Student: The target is an HPt domain-containing protein from Alphaproteobacteria, and the binder is an antibody Fv, numbered sequentially along each chain.
Target sequence: MPHRLHKETPQLVAAFEKRLGNDKIELLSTADCLYASGSKVDFEVVRYIAHRIVGSARLFGCEDLTKPALDVQRLVENGADTDVVIQAVKKLADLIDRKLVEGIPGPDLSGLKLH
Starting design, heavy chain then light chain: VH: QVQLQQSDAELVKPGASVKISCKASGYTFTNYGMHWAKQKPEQGLEWIGYIVPIFGTAKYNEKFKGKATLTADKSSSTAYMQLNSLTSEDSAVYFCKRIRDDHWGQGTTLTVSS VL: DIQMTQSPASLSVSVGETVTITCRASENIYNKLAWYQQKQGKSPQLLVYAASNLADGVPSRFSGSGSGTQYSLKINSLQSEDFGSYYCQHSYTPTTTFGGGTRLEIK

Here is the predicted structure of the unmutated complex.
Amino acid sequence: MPHRLHKETPQLVAAFEKRLGNDKIELLSTADCLYASGSKVDFEVVRYIAHRIVGSARLFGCEDLTKPALDVQRLVENGADTDVVIQAVKKLADLIDRKLVEGIPGPDLSGLKLH
Amino acid sequence: QVQLQQSDAELVKPGASVKISCKASGYTFTNYGMHWAKQKPEQGLEWIGYIVPIFGTAKYNEKFKGKATLTADKSSSTAYMQLNSLTSEDSAVYFCKRIRDDHWGQGTTLTVSS
Amino acid sequence: DIQMTQSPASLSVSVGETVTITCRASENIYNKLAWYQQKQGKSPQLLVYAASNLADGVPSRFSGSGSGTQYSLKINSLQSEDFGSYYCQHSYTPTTTFGGGTRLEIK
Repeated sequence: MPHRLHKETPQLVAAFEKRLGNDKIELLSTADCLYASGSKVDFEVVRYIAHRIVGSARLFGCEDLTKPALDVQRLVENGADTDVVIQAVKKLADLIDRKLVEGIPGPDLSGLKLH
Repeated sequence: QVQLQQSDAELVKPGASVKISCKASGYTFTNYGMHWAKQKPEQGLEWIGYIVPIFGTAKYNEKFKGKATLTADKSSSTAYMQLNSLTSEDSAVYFCKRIRDDHWGQGTTLTVSS
Repeated sequence: DIQMTQSPASLSVSVGETVTITCRASENIYNKLAWYQQKQGKSPQLLVYAASNLADGVPSRFSGSGSGTQYSLKINSLQSEDFGSYYCQHSYTPTTTFGGGTRLEIK
């Protein structure tokens, strides 16, 4: 069971929620650009955001974001078709929306021992 | 080499169903959507729909909703199209195709005859 | 869905002539357009992708051009093997559609 340590750190949760919201907006706007231009820069933006989410999701009790974010990252890295990448982005964005509506549980420090 | 190998021609009666297969090789099956097209004799190509094998999601041309069902088996790298409630209007050559590139299946001829 | 209007529907021309086939999209497709050649009884084969890039092994007498909603395939100095049907297809959205096709016949 993940340990929800920090009701006393609402600033960390609020910062993460804001970043996830911004990440969703940037993911979706970049996905629209993939339809139009399909540039390497746009694919790299998508990969980078997904990579950051993979690295932080468990810490904030959002482990269910990990697989969708990893799908996006790996599909870009493997040169998957643009439409497959876009669908992966949309699935990730939908889950981000759900997490933001439900509320972020807070930092998951179960892998760390604080004494 | 990318290859899309389709199942053999089918001769079926009206009202039946048929399932056409498209086996992919030479690439990562889950990296690409698989599209299906219909071509009646002396007519143009008509897009049916596509499936995204990694997610199992499909989208259809409105004309083919209820007629066609697209599925994919990741373990065998095979896409399938089932056509239901067949009529003579369904007699055609059907192609699978990987999106945005030059790889087509060889075509599967469906003949619906009473 | 994006409508693709292809013209002409057919052409009767001689070997050595130059042919232009056009496709108009109902909205901007951002050069996400392919041209295919289909010989009778065969699968279509890609000629041009992304509006203007020749596919591998396609002779230089083929060229694609255009942008926005207007695209063209040009065939210079027709050869006997160039007769057949030609189709455009957009790939801007997942609901890709084909042009109506152009039959290229020997005069």
All structures and all effects on binding here are computed, not measured in any experiment.

Student: The first mutant is heavy-chain F55H + R100V. Phe55, in CDR-H2, packs against the target's Gln87, Ala88 and Lys91, while Arg100, in CDR-H3, forms a salt bridge with the target's Asp81. What verdict would you give F55H + R100V for binding the target?

Tutor: Unfavourable; predicted binding drops sharply, so the starting design remains the best so far. The model can't place either new side chain reliably. Val100 has no charge to offer Asp81, which probably hurts, but the pair doesn't show which mutation costs more.

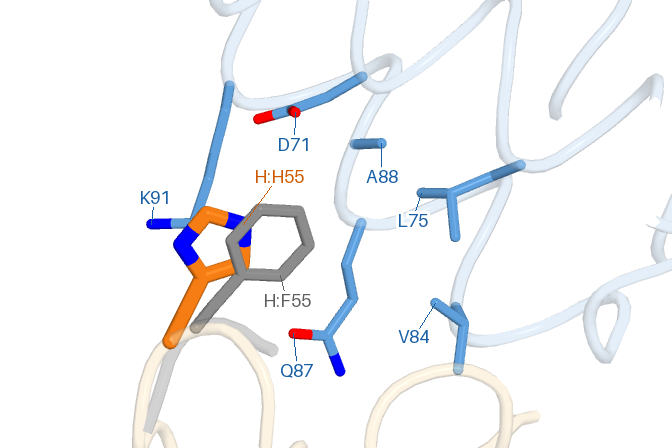
Heavy-chain F55H near the target's Asp71, Leu75, Val84, Gln87, Ala88 and Lys91, with the old side chain in gray, the new one in orange and the target in blue. The close-ups each come from a single predicted structure, whose polar contacts are dashed; the text follows the consensus of the predictions, so the two can differ.

Student: Next is heavy-chain R100T + light-chain P94L. Arg100 holds the same salt bridge with Asp81, and Pro94, in CDR-L3, packs on the target's Tyr35 and Asp83. Could this mutant give the binder a tighter hold on the target?

Tutor: No, a much looser hold is predicted, and the starting design stays. The modelled position of both new residues is unreliable. Thr100 is polar but uncharged, so it can't replace the salt bridge; that is a likely part of the loss, with P94L's share unknown.

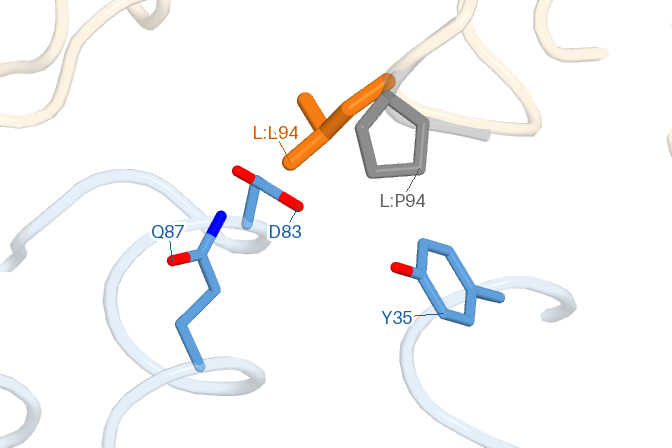
Light-chain P94L beside the target's Tyr35, Asp83 and Gln87.

Student: Then heavy-chain Y50R + F55L, both in CDR-H2. Tyr50 hydrogen-bonds to the target's Gln87, and Phe55 packs on Gln87, Ala88 and Lys91. Does Y50R + F55L do anything to binding at all?

Tutor: Yes, it is predicted to weaken it greatly, so neither mutation is kept. Again the new contacts can't be trusted. One plausible reason is that Arg50 brings a positive charge to a region that already contains the target's Lys91.

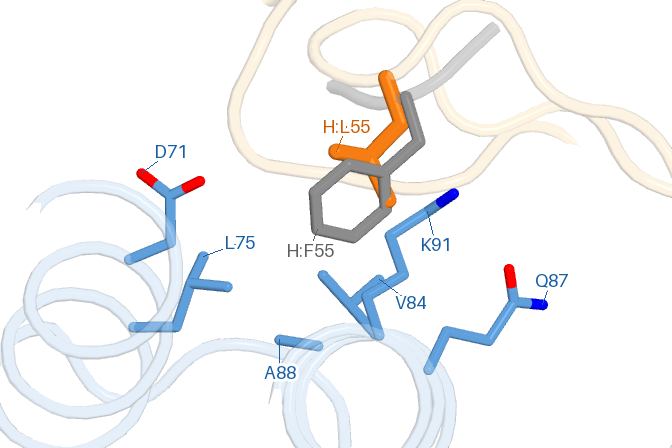
Heavy-chain F55L near the target's Asp71, Leu75, Val84, Gln87, Ala88 and Lys91.

Student: Now heavy-chain Y50T + light-chain Y30L. Tyr50 makes its hydrogen bond to Gln87, and Tyr30, in CDR-L1, packs on the target's Ala36. What verdict would you give this one?

Tutor: Unfavourable; the model expects much weaker binding, and the starting design holds its place. Neither new residue has a dependable position. Both mutations swap a large aromatic side chain for a smaller one, so lost contact area is a reasonable guess.

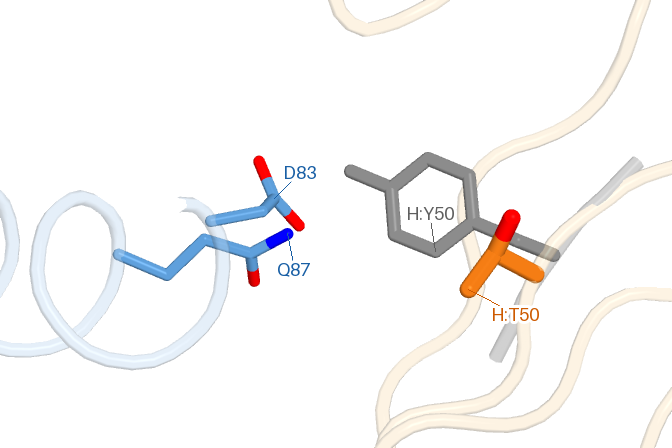
Heavy-chain Y50T beside the target's Asp83 and Gln87.

Student: The next mutant is heavy-chain T57Y + light-chain Y92I. Thr57, in CDR-H2, hydrogen-bonds to Gln87, and Tyr92, in CDR-L3, packs on the target's Tyr35. Could it hold the target more tightly?

Tutor: No, the predicted hold is far looser, and the starting design is still the best. The model gives no reliable view of the new contacts. Ile92 is greasy but not aromatic, so it may be a poorer partner for Tyr35; T57Y could matter just as much.

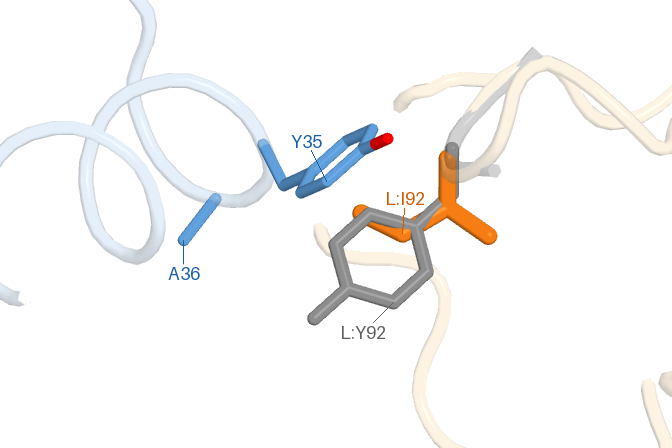
Light-chain Y92I beside the target's Tyr35 and Ala36.

Student: Heavy-chain Y32E + light-chain Y92F follows. Tyr32, in CDR-H1, packs on the target's Asp81, and Tyr92 packs on Tyr35. Does this mutant change binding?

Tutor: Yes, it weakens it by a large margin in the predictions, so both mutations are dropped. The new side chains aren't placed with any certainty. Glu32 would put a negative charge near the negative Asp81, and repulsion is the likely problem there.

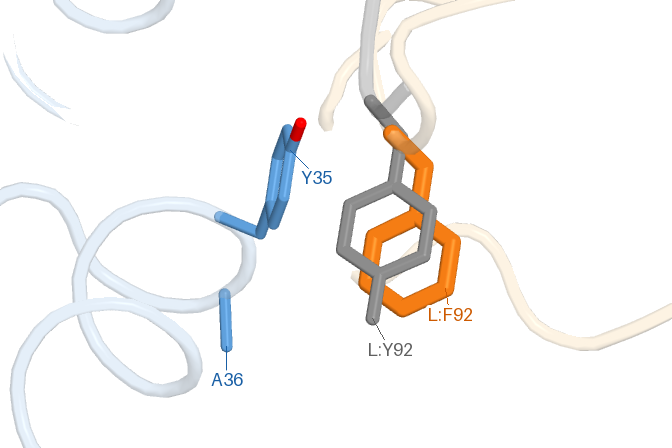
Light-chain Y92F beside the target's Tyr35 and Ala36.

Student: What verdict would you give heavy-chain G33L + light-chain Y30G? Gly33, in CDR-H1, only grazes the target's Val84, and Tyr30 packs on Ala36.

Tutor: Favourable; predicted binding goes up by a large margin, so G33L and Y30G are both carried forward. Leu33 now packs on the target's Asp83 and Val84, and Arg100 gains a salt bridge with Asp83. Gly30 makes no lasting contact, and Val52 and Tyr92 lose their packing on Val84 and Tyr35. The apolar side chain that Leu33 offers Val84 probably helps, though the pair is untested apart.

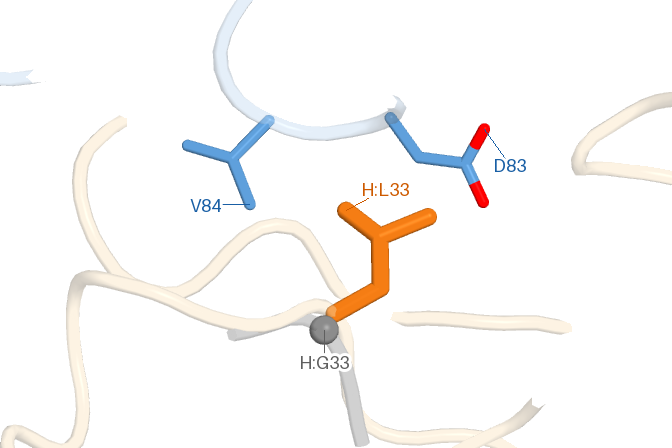
Heavy-chain G33L beside the target's Asp83 and Val84.

Student: On that new best design comes heavy-chain I99G + D101Y, both in CDR-H3. Ile99 has only a marginal contact with Asp83, and Asp101 has none with the target. Could this pair tighten the hold?

Tutor: Yes, a tighter hold is predicted, a plain gain, and both mutations are kept. Yet neither Gly99 nor Tyr101 settles against the target. The changes are elsewhere: light-chain Lys32 hydrogen-bonds to the backbone of Ala36, and the backbone of light-chain Ser91 hydrogen-bonds to Tyr35. Arg100 loses Asp81 but keeps Asp83. How the mutations bring this about isn't clear from the contacts.

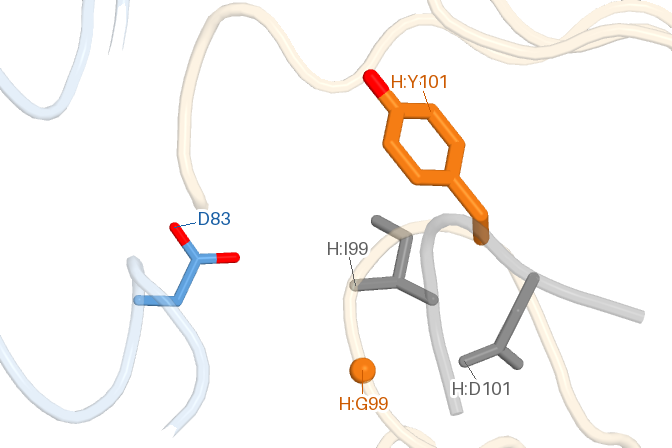
Heavy-chain I99G + D101Y near the target's Asp83.

Student: Next, heavy-chain Y50H + V52T. Tyr50 hydrogen-bonds to Gln87, and Val52, also in CDR-H2, packs on Gln87. Does this do anything to binding at all?

Tutor: Not really; it's predicted to be neutral, so the best design so far is unchanged. His50 hardly reaches Gln87, but Thr52 both packs on it and hydrogen-bonds to it. The new polar contact may make up for the lost one.

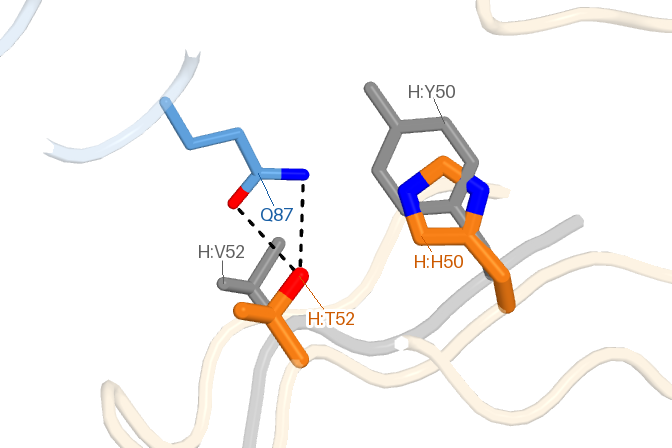
Heavy-chain Y50H + V52T beside the target's Gln87.

Student: Then heavy-chain F55T + light-chain Y92K. Phe55 now packs on Asp71 as well as Gln87, Ala88 and Lys91, while Tyr92 hydrogen-bonds to Tyr35 through its backbone. What's your verdict?

Tutor: Unfavourable; predicted binding falls steeply, and neither mutation is adopted. Thr55 keeps only Ala88 and Lys91, while Lys92 retains the backbone hydrogen bond. The smaller Thr55 probably covers too little of the target, though Y92K could also contribute.

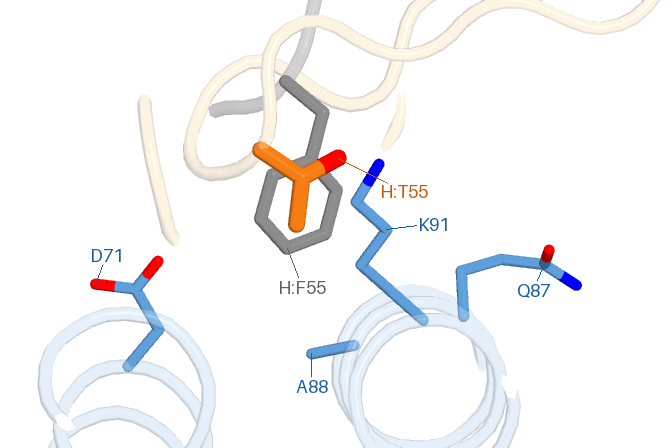
Heavy-chain F55T near the target's Asp71, Gln87, Ala88 and Lys91.

Student: Could light-chain K32R + T93Q give a tighter hold? Lys32, in CDR-L1, packs on Ala36 and hydrogen-bonds to its backbone; Thr93, in CDR-L3, hydrogen-bonds to Tyr35 through its own backbone.

Tutor: No, the hold is predicted to be looser, and the best design so far stands. Oddly, the contacts survive: Arg32 even adds a hydrogen bond to the backbone of Tyr35, and Gln93 keeps its backbone bond. The contacts don't explain this loss.

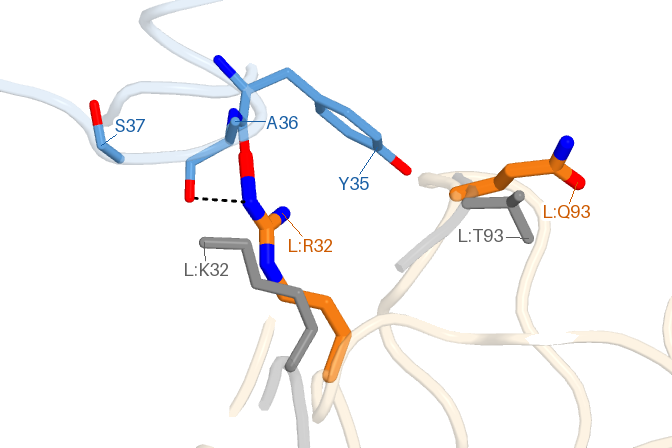
Light-chain K32R + T93Q near the target's Tyr35, Ala36 and Ser37.

Student: Now heavy-chain F55L + light-chain P94W. Phe55 packs on Asp71, Gln87, Ala88 and Lys91, and Pro94 now just brushes Tyr35. Does this mutant affect binding?

Tutor: Hardly; the prediction is neutral, so the mutations aren't carried forward. Leu55 keeps Gln87 and Lys91 but gives up Asp71 and Ala88. Trp94 packs on Tyr35, Asp83, Ile86 and Gln87. The large aromatic Trp94 may offset what the smaller Leu55 loses.

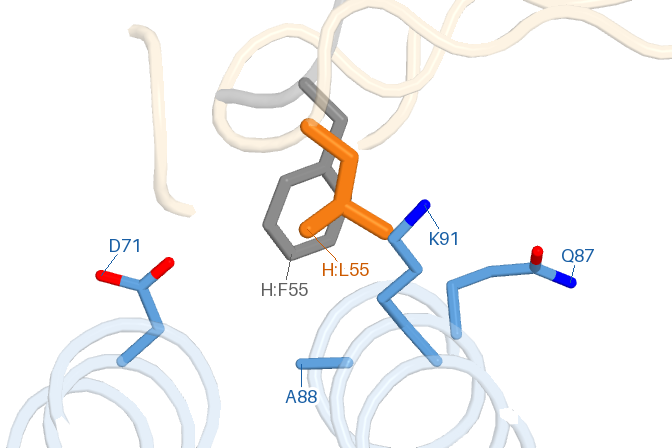
Heavy-chain F55L near the target's Asp71, Gln87, Ala88 and Lys91.

Student: What verdict for light-chain T93V + P94F? Thr93 has its backbone hydrogen bond to Tyr35, and Pro94 has that faint contact with the same residue.

Tutor: Neutral; predicted binding is flat, and the best design so far is retained. Val93 keeps the backbone bond, and Phe94 packs on Asp83 and Ile86. The contacts don't show why this extra packing brings no gain.

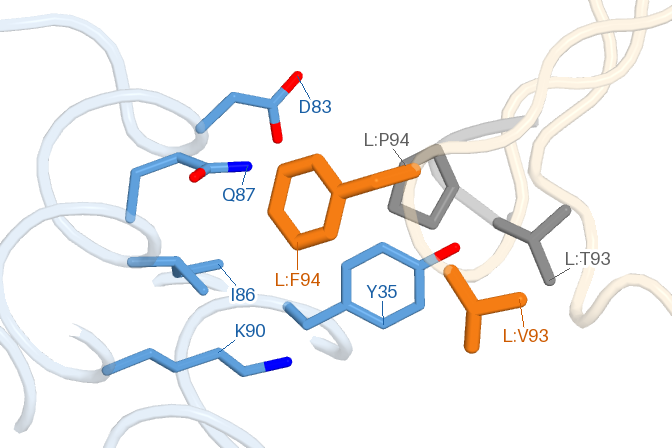
Light-chain T93V + P94F near the target's Tyr35, Asp83, Ile86, Gln87 and Lys90.

Student: Next is heavy-chain Y32L + light-chain S91N. Tyr32 packs on Asp81, and Ser91 hydrogen-bonds to Tyr35 through its backbone. Could the hold get tighter?

Tutor: No, a far looser hold is predicted, so both mutations are left out. Leu32 still packs on Asp81, but Asn91 has no stable contact with the target. Losing that backbone hydrogen bond is a likely cause, with the loss of Tyr32's aromatic ring also possible.

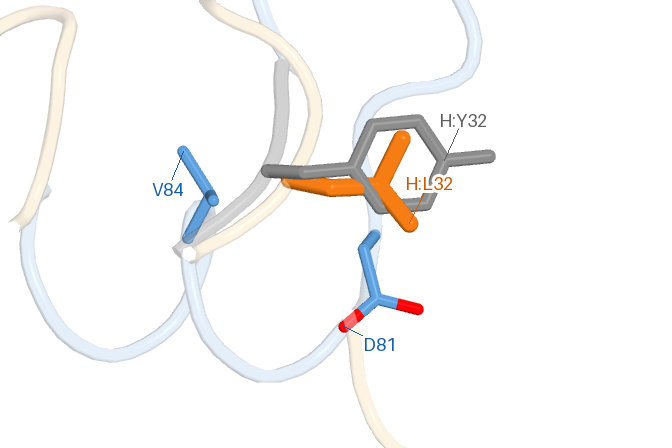
Heavy-chain Y32L near the target's Asp81 and Val84.

Student: Does heavy-chain L33F + F55L do anything to binding? Leu33 packs on Asp83 and Val84, and Phe55 on Asp71, Gln87, Ala88 and Lys91.

Tutor: Yes, it weakens it severely in the predictions, and the best design so far keeps both original residues. Phe33 adds Gln87 to its contacts, but Leu55 is left with Gln87 alone. Tyr50 and Val52 lose their contacts with Gln87, and Lys32 loses its hydrogen bond to Ala36. The bulkier Phe33 may be disturbing its surroundings.

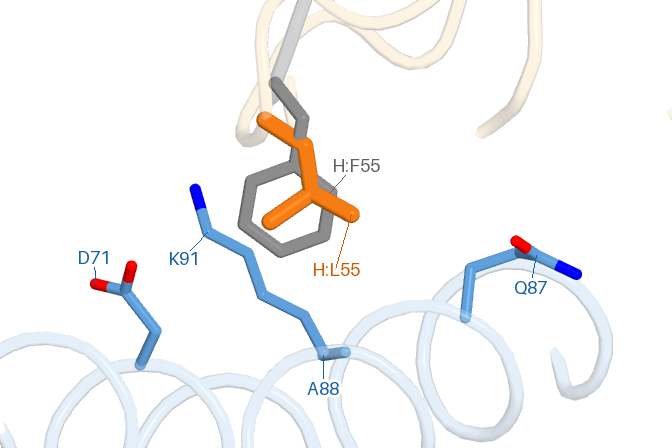
Heavy-chain F55L, from the mutant with L33F, near the target's Asp71, Gln87, Ala88 and Lys91.

Student: Then heavy-chain F55L + R100E. Phe55 has the same four partners, and Arg100 forms a salt bridge with Asp83. Your verdict?

Tutor: Unfavourable; a large drop in binding is predicted, and neither mutation is kept. Leu55 holds on to Gln87, Ala88 and Lys91, but Glu100 sits by Asp83 with the same negative charge. That repulsion is the likeliest trouble. The light-chain hydrogen bonds from Lys32 and Ser91 vanish too.

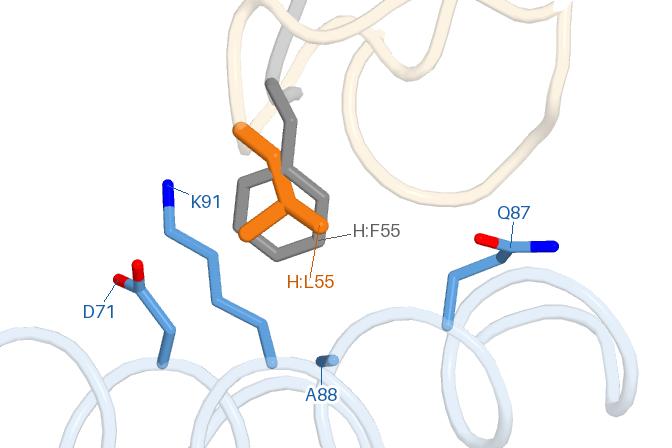
Heavy-chain F55L, from the mutant with R100E, near the target's Asp71, Gln87, Ala88 and Lys91.

Student: And heavy-chain Y50K + V52I? Tyr50 hydrogen-bonds to Gln87, and Val52 packs on it. Could this tighten the hold?

Tutor: No, the predicted hold is looser, a plain loss, so the best design so far stays. Ile52 still packs on Gln87, but Lys50 finds no steady partner. The lost hydrogen bond from Tyr50 probably matters.

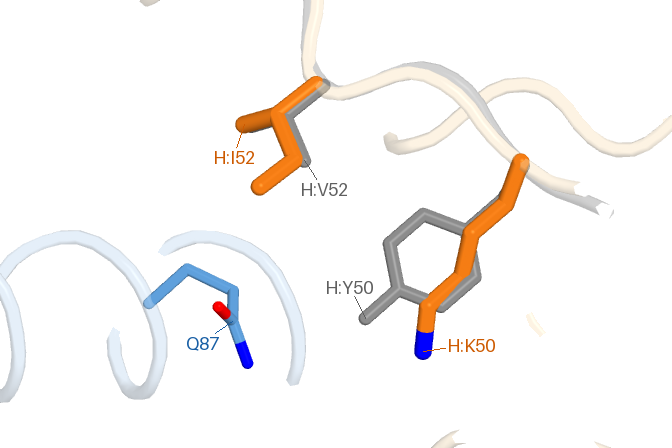
Heavy-chain Y50K + V52I beside the target's Gln87.

Student: Which design comes out best overall?

Tutor: The one carrying heavy-chain G33L, I99G and D101Y with light-chain Y30G. It is predicted to bind far better than the starting design.
Final design, heavy chain then light chain: VH: QVQLQQSDAELVKPGASVKISCKASGYTFTNYLMHWAKQKPEQGLEWIGYIVPIFGTAKYNEKFKGKATLTADKSSSTAYMQLNSLTSEDSAVYFCKRGRYDHWGQGTTLTVSS VL: DIQMTQSPASLSVSVGETVTITCRASENIGNKLAWYQQKQGKSPQLLVYAASNLADGVPSRFSGSGSGTQYSLKINSLQSEDFGSYYCQHSYTPTTTFGGGTRLEIK

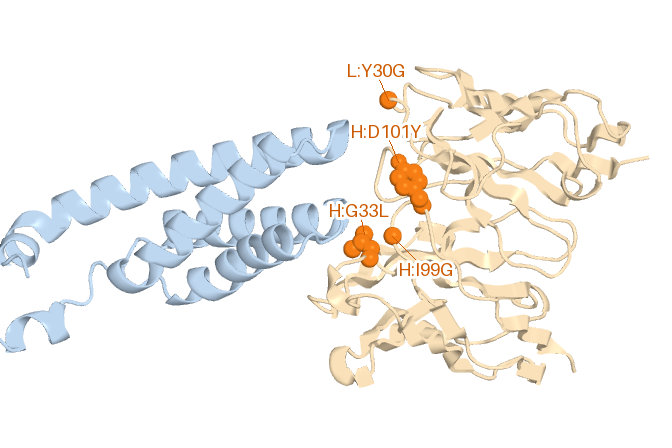
The whole final complex, with the target in pale blue, the binder in pale orange and the side chains that differ from the start as orange spheres.

Student: So what does this target want from a binder?

Tutor: Every mutant changes two residues, so these lessons are what the predictions favor, not proof for any single position.

In the heavy chain, position 100 wants a positive charge for Asp83: Arg serves, while Val, Thr and Glu all appear in mutants with large losses. Position 33 favors Leu, an apolar fit for Val84; Phe there comes with a large loss, though alongside F55L. Position 55 favors a large aromatic such as Phe against Asp71, Gln87, Ala88 and Lys91. His and Thr fare badly in their pairs, and Leu breaks even only beside P94W. Position 32 favors Tyr near Asp81, and an acid there is best avoided. Position 50 favors Tyr, which hydrogen-bonds to Gln87; Arg, Thr and Lys accompany losses, while His is neutral alongside V52T.

In the light chain, keep Lys32 for the backbone of Ala36, and protect the backbone hydrogen bonds from residues 91, 92 and 93 to Tyr35. Tyr is the safest choice at 92, since Ile, Phe and Lys all come with large losses. At 94, larger aromatics add contacts but no predicted gain.

Above all, avoid negative charge facing Asp81 and Asp83, and don't assume that more contacts mean tighter binding.